# Tuning a nanobody against the gene 1.2 protein of phage T3

The nanobody covers a surface of the phage T3 gene 1.2 protein that runs from a β-sheet, across an adjoining loop, onto a helix. Aromatic and aliphatic side chains are mixed with charged ones throughout this patch. All structures and binding effects described here come from computation rather than experiment.

Target sequence: MMMGRIYSGNLNDYKDAVARLQEDHDVTVKMESFSYENPAKMCRSCGEVLSVFTRSGHLVASRTFEHSDSDVQINAQTAWLRKVHSELKHWK

Starting nanobody: QVQLVESGGGLVQAGGSLRLSCAASGFTGSIPLMAWFRRAPGKEREFVAAILIRPNIPFYTDSVKGRFTISRDHAKNTVSLQMNSLRPEDTAVYYCAAMDEESEGPLLIELEYWGQGTRVTVSA

Residues are numbered sequentially along each chain, not by an antibody scheme. At the start, the binder's CDR2 lies on the sheet around target F34, V49 and T64, while framework residues F47 and T61 meet the loop at target H58. CDR3 spans the strand at target V60 and the helix from W80 to W91. Each step mutates the reference, meaning the best design so far, and is compared with it.

## 1. I57H, S103D, P106W and L108Y

With I57H, S103D, P106W and L108Y together, predicted binding is weaker, and the starting design remains the reference. There, binder P106 sits against the helix, L108 against target L59, V60 and A61, and I57 against V49, while S103 has no lasting partner. The large aromatics may crowd the CDR3 contacts, but the mutant cannot be placed reliably and no single mutation can be blamed.

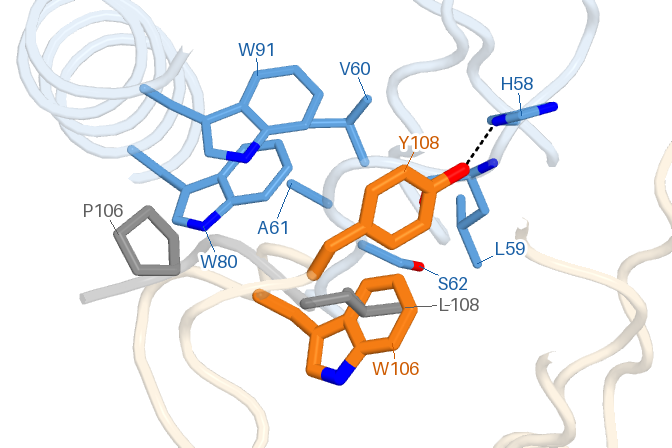
P106W and L108Y near target L59, V60, A61, W80 and W91, with old side chains in gray, new ones in orange and target residues in blue. In every panel, a dashed line is a polar contact in that particular model; some don't hold up in repeat predictions, and the text doesn't count them.

## 2. P55L

P55L leaves computed binding about level and is not kept. In CDR2, the proline touches target F34, V49 and T64, whereas leucine touches F34 and Y36. Neighboring binder R54 trades its backbone hydrogen bond to target T64 for a hydrogen bond to Y36, so gains and losses plausibly cancel.

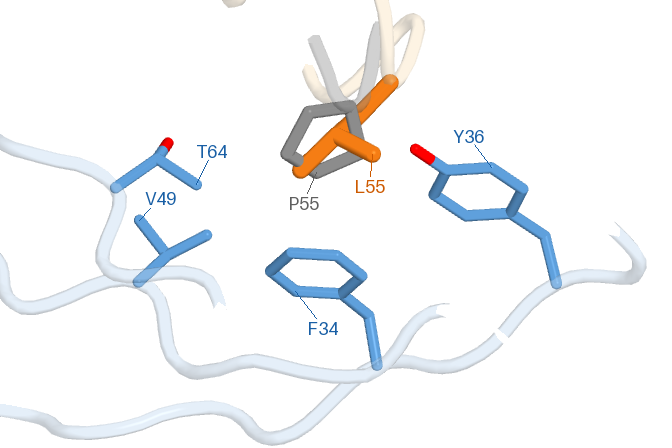
P55L with target F34, Y36, V49 and T64.

## 3. P55V and L107R

Combining P55V with L107R is predicted to destabilize the complex greatly, so both are dropped. Binder L107 normally rests against E87, L88 and W91 of the target helix. Arginine may be a poor fit for that largely nonpolar spot, even with a glutamate nearby. However, the proline on the sheet changes too, and there is no trustworthy pose to separate the effects.

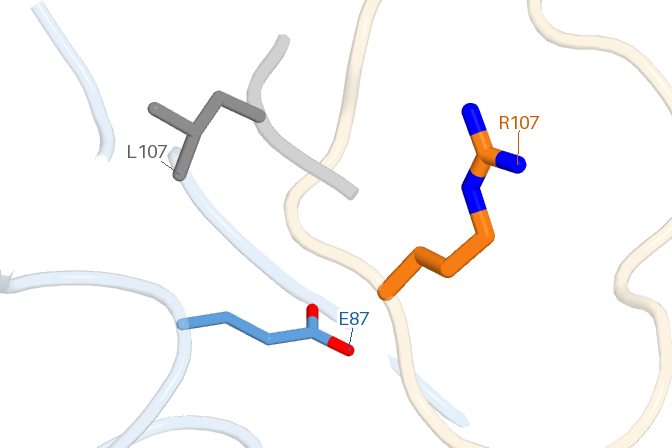
L107R near target E87, with the old binder laid onto the new pose.

## 4. I57K and F59V

I57K with F59V makes little difference to predicted binding, and the reference stands. Binder position 57 gives up nonpolar contact with target V49 for a salt bridge to E32. Valine at 59 still reaches target F53 and L59. The new charge pair might offset the smaller side chain, or both mutations might be nearly neutral.

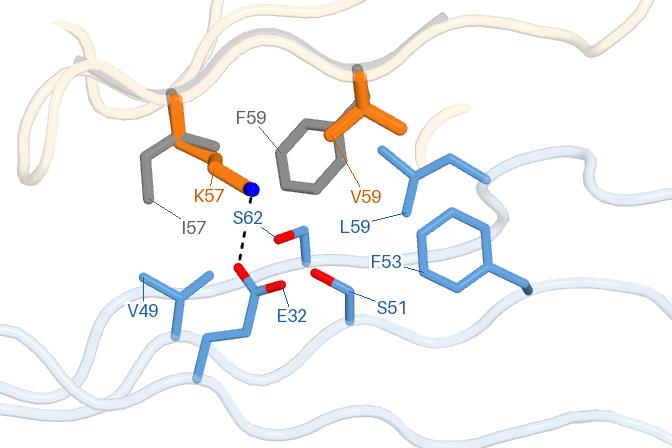
F59V and I57K with target E32, V49, F53 and L59.

## 5. R54N, I57R, L107E and E110F

When R54N, I57R, L107E and E110F are made together, computed binding goes down, and the set is discarded. It removes the arginine that pairs with target E66 and puts a carboxylate where binder L107 meets target E87, L88 and W91. Lost attraction and added repulsion are reasonable suspects, though the modelled placement is too uncertain to confirm either.

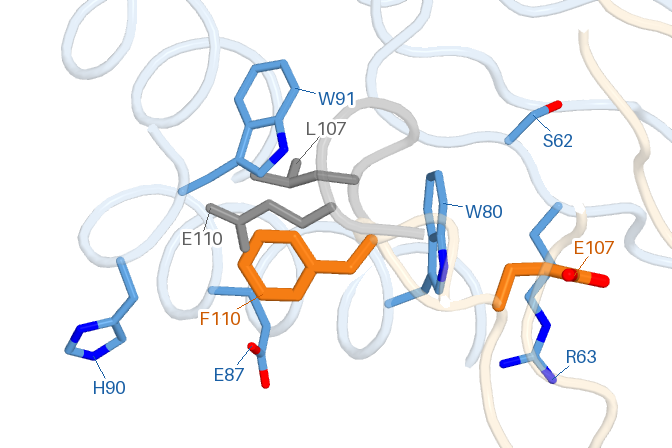
L107E and E110F near target R63, W80, E87 and W91, with the old binder superposed on the new pose.

## 6. I57R, P106T, I109A and E110A

The combination of I57R, P106T, I109A and E110A is predicted to boost binding greatly and becomes the reference. Binder R57 leaves target V49 to form a salt bridge with E32. T106 keeps nonpolar contact, now with target V60, V84 and L88, and hydrogen bonds to E87 through both backbone and side chain. Proline has neither the backbone NH nor the hydroxyl to offer.

The alanines give up the contacts that binder I109 and E110 make with target W91, but E110A also removes a negative charge near target E87. Elsewhere, binder E104 gains a salt bridge to target R63. A better match to E87 is an attractive explanation, although the credit belongs to the whole set.

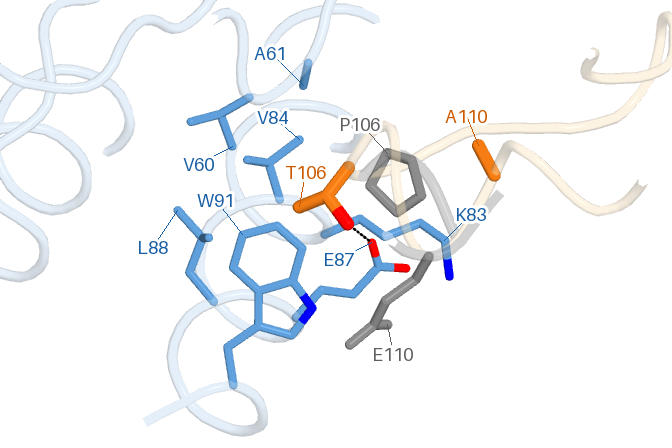
P106T and E110A with target V60, V84, E87, L88 and W91.

## 7. R54S and L108V

R54S plus L108V is predicted to diminish binding, so the pair is not adopted. Serine loses the salt bridge to target E66 but keeps the backbone hydrogen bond to T64 and gains a hydrogen bond to Y36. Binder position 108, which lies against target W91 in this reference, stays there as valine, while binder E104 parts from target R63. These contacts do not reveal which mutation is costly.

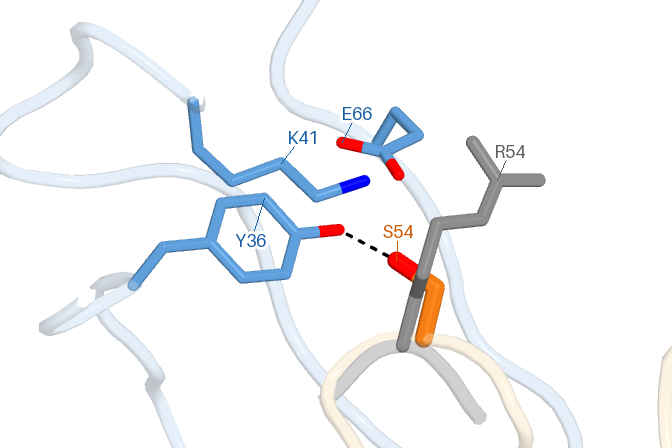
R54S with target Y36, K41 and E66.

## 8. F59Q

With F59Q alone, predicted binding is much weaker, and phenylalanine stays. Its ring lies among target S51, F53, L59 and S62. Glutamine hydrogen bonds to S51 and still touches L59, but loses F53 and S62, and the bond between binder T61 and target H58 also disappears. A polar amide apparently cannot replace nonpolar packing here, which fits the tolerance of valine in step 4.

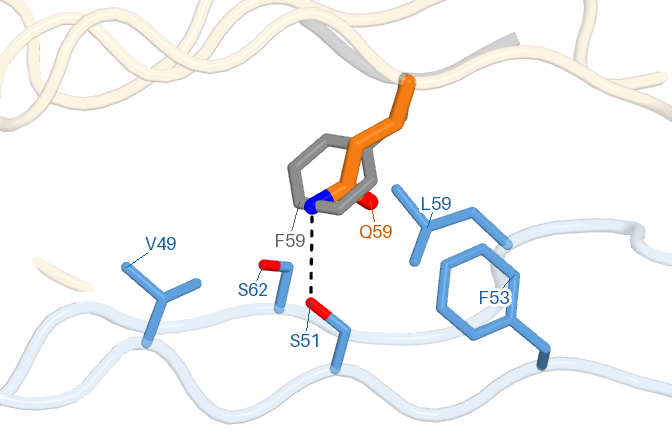
F59Q with target V49, S51, F53, L59 and S62.

## 9. R54S, D100T, T106D and L108V

After R54S, D100T, T106D and L108V, computed binding goes down sharply, and none is retained. Relative to step 7, the additions are T106D and D100T. Aspartate at 106 would bring a negative charge up to target E87 and its nonpolar neighbors, while binder D100 has no persistent target contact but could support the shape of CDR3. Without a dependable pose, either could be responsible.

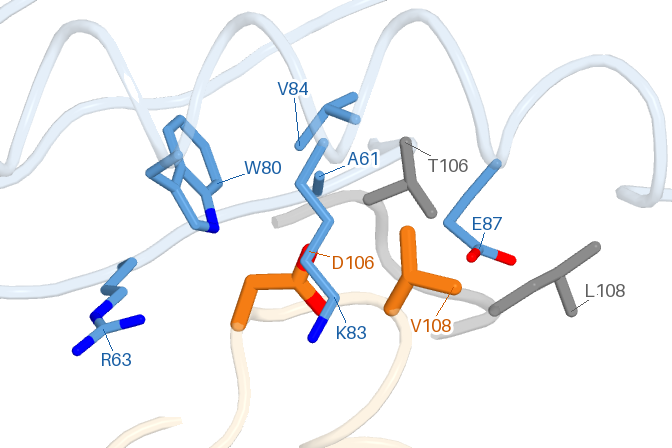
T106D and L108V near target A61, K83, V84 and E87, with the old binder overlaid on the new pose.

## 10. R57Y

R57Y has no clear effect on predicted binding, so arginine remains. Tyrosine replaces the salt bridge to target E32 with packing against E32 and V49. This part of the sheet seems to accept either a complementary charge or a broad contact surface.

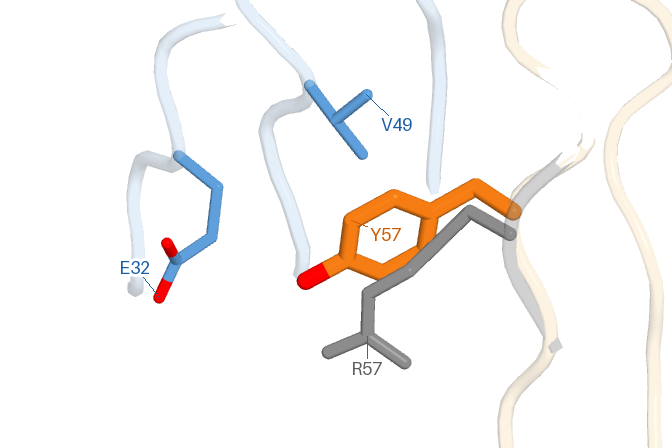
R57Y with target E32 and V49.

## 11. R54S

On its own, R54S is predicted to stabilize the complex, and it joins the reference. As in step 7, serine exchanges the salt bridge to target E66 for a hydrogen bond to Y36 and keeps the backbone bond to T64. Binder P55 regains target T64, and binder E104 swaps its salt bridge to R63 for a backbone hydrogen bond to target K83.

A short side chain may let CDR2 settle more easily than a long, flexible arginine does. The result also points to L108V as the liability in step 7, at least in that background.

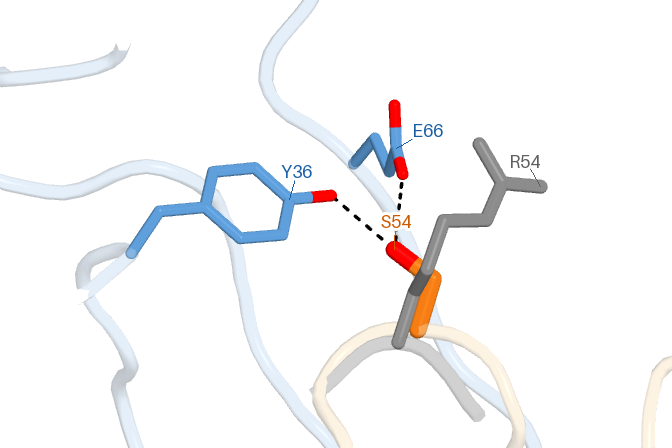
R54S with target Y36 and E66.

## 12. G105S

With G105S, computed binding holds steady, and glycine is retained. Either residue only grazes target K83 and E87, so the added hydroxyl appears to find no useful partner. Binder L108 loses its packing against target V60 without an evident net cost.

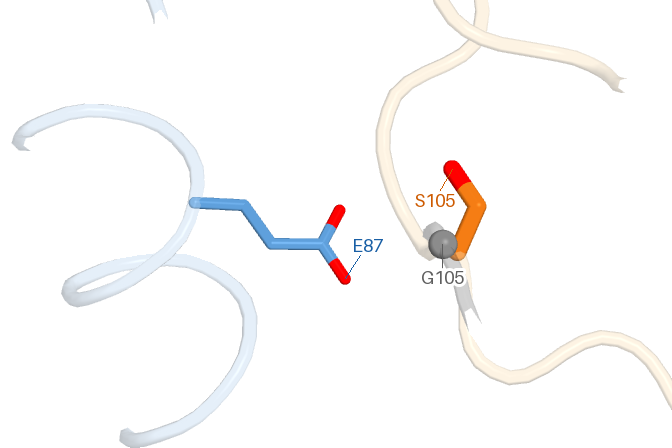
G105S beside target E87.

## 13. N56V and D100T

N56V together with D100T makes predicted binding far weaker, and the reference is unchanged. Neither binder position holds a steady target contact before or after, and the mixed shifts elsewhere, including binder F59 leaving target S51, do not explain so large a drop. Asparagine and aspartate often support turns that β-branched residues fit poorly, so altered loop shape is one possibility.

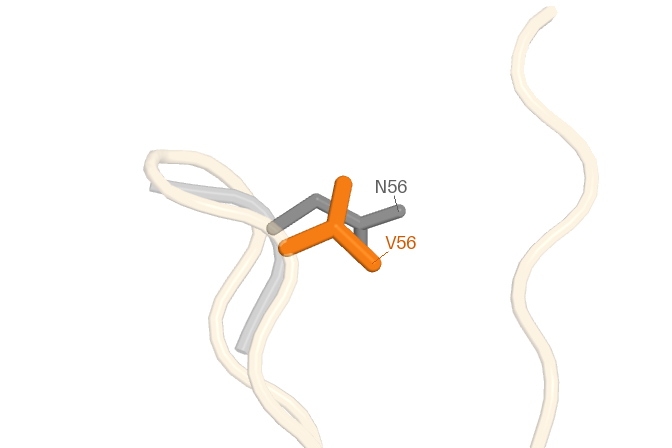
N56V, with no target residue close enough to be drawn.

## 14. P32T and L111A

With P32T in CDR1 and L111A in CDR3, computed binding goes up slightly, and both are carried forward. Neither position engages the target in either version. Binder T106 picks up target W80 while P55 loses T64, so the small gain is probably indirect and cannot be assigned to one mutation.

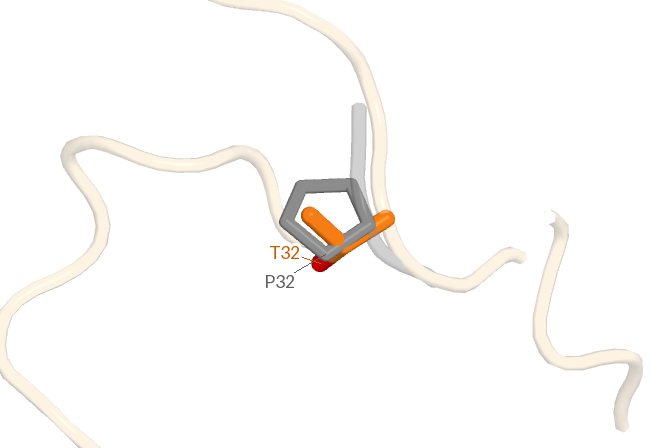
P32T, with no target residue near enough to show.

## 15. L108V

L108V by itself leaves predicted binding essentially unchanged, and leucine stays. Valine preserves the backbone-to-backbone hydrogen bond with target V60 and the contact with L59, but no longer reaches A61. The main chain may do much of the work here. Given steps 7 and 11, though, tolerance of valine seems to depend on the rest of the binder.

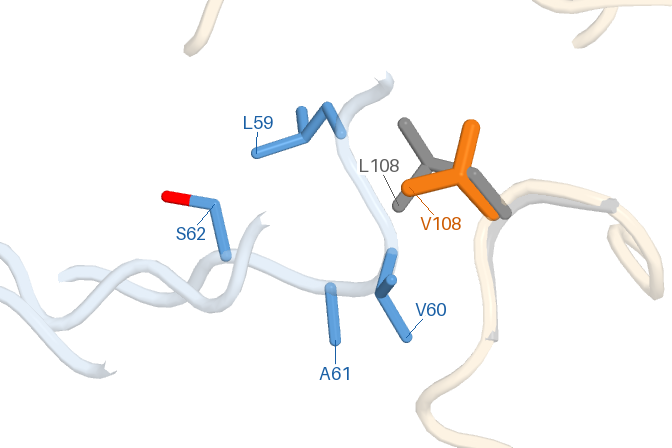
L108V with target L59, V60, A61 and S62.

## The final design and what the target wants

The best design is the reference from step 14, carrying P32T, R54S, I57R, P106T, I109A, E110A and L111A. Its predicted binding is far stronger than that of the starting nanobody, and its interface is modelled with confidence.

Final sequence: QVQLVESGGGLVQAGGSLRLSCAASGFTGSITLMAWFRRAPGKEREFVAAILISPNRPFYTDSVKGRFTISRDHAKNTVSLQMNSLRPEDTAVYYCAAMDEESEGTLLAAAEYWGQGTRVTVSA

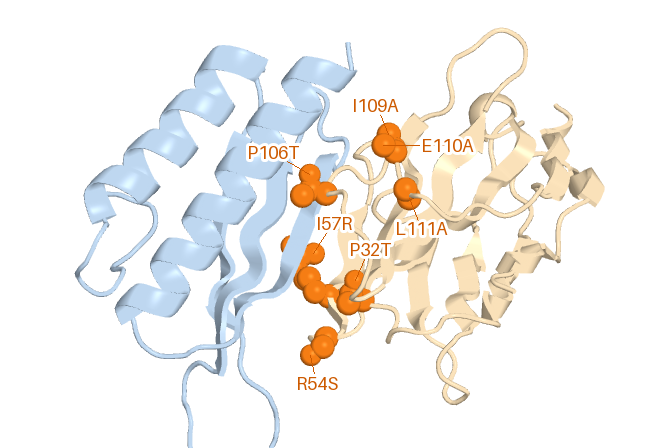
The final complex, with the target in pale blue, the binder in pale orange and side chains that differ from the start as orange spheres.

On the sheet, the predictions favor a nonpolar side chain at binder position 59 against target F53 and L59, and a small serine at 54 that hydrogen bonds to target Y36. Binder position 57 is more permissive, with arginine pairing with target E32 and tyrosine doing about as well. Binder L52 and P55 cover target V49, and framework F47 and T61 hold the loop at target H58, although of these only P55 is varied.

Along the helix, the favored combination has threonine at binder 106 bonding to target E87, leucine at 107 against target L88 and W91, and alanines at 109 and 110. Binder position 108 pairs its backbone with target V60, and leucine is the safer side chain there.

The clearest thing the predictions disfavor is polar glutamine at binder position 59. Evidence from combined mutations also argues against charge at 107, acidic residues near target E87, and bulky aromatics at 106 and 108. Binder N56 and D100 are best left alone, since changing them together sharply lowers predicted binding even though neither makes steady contact with the target.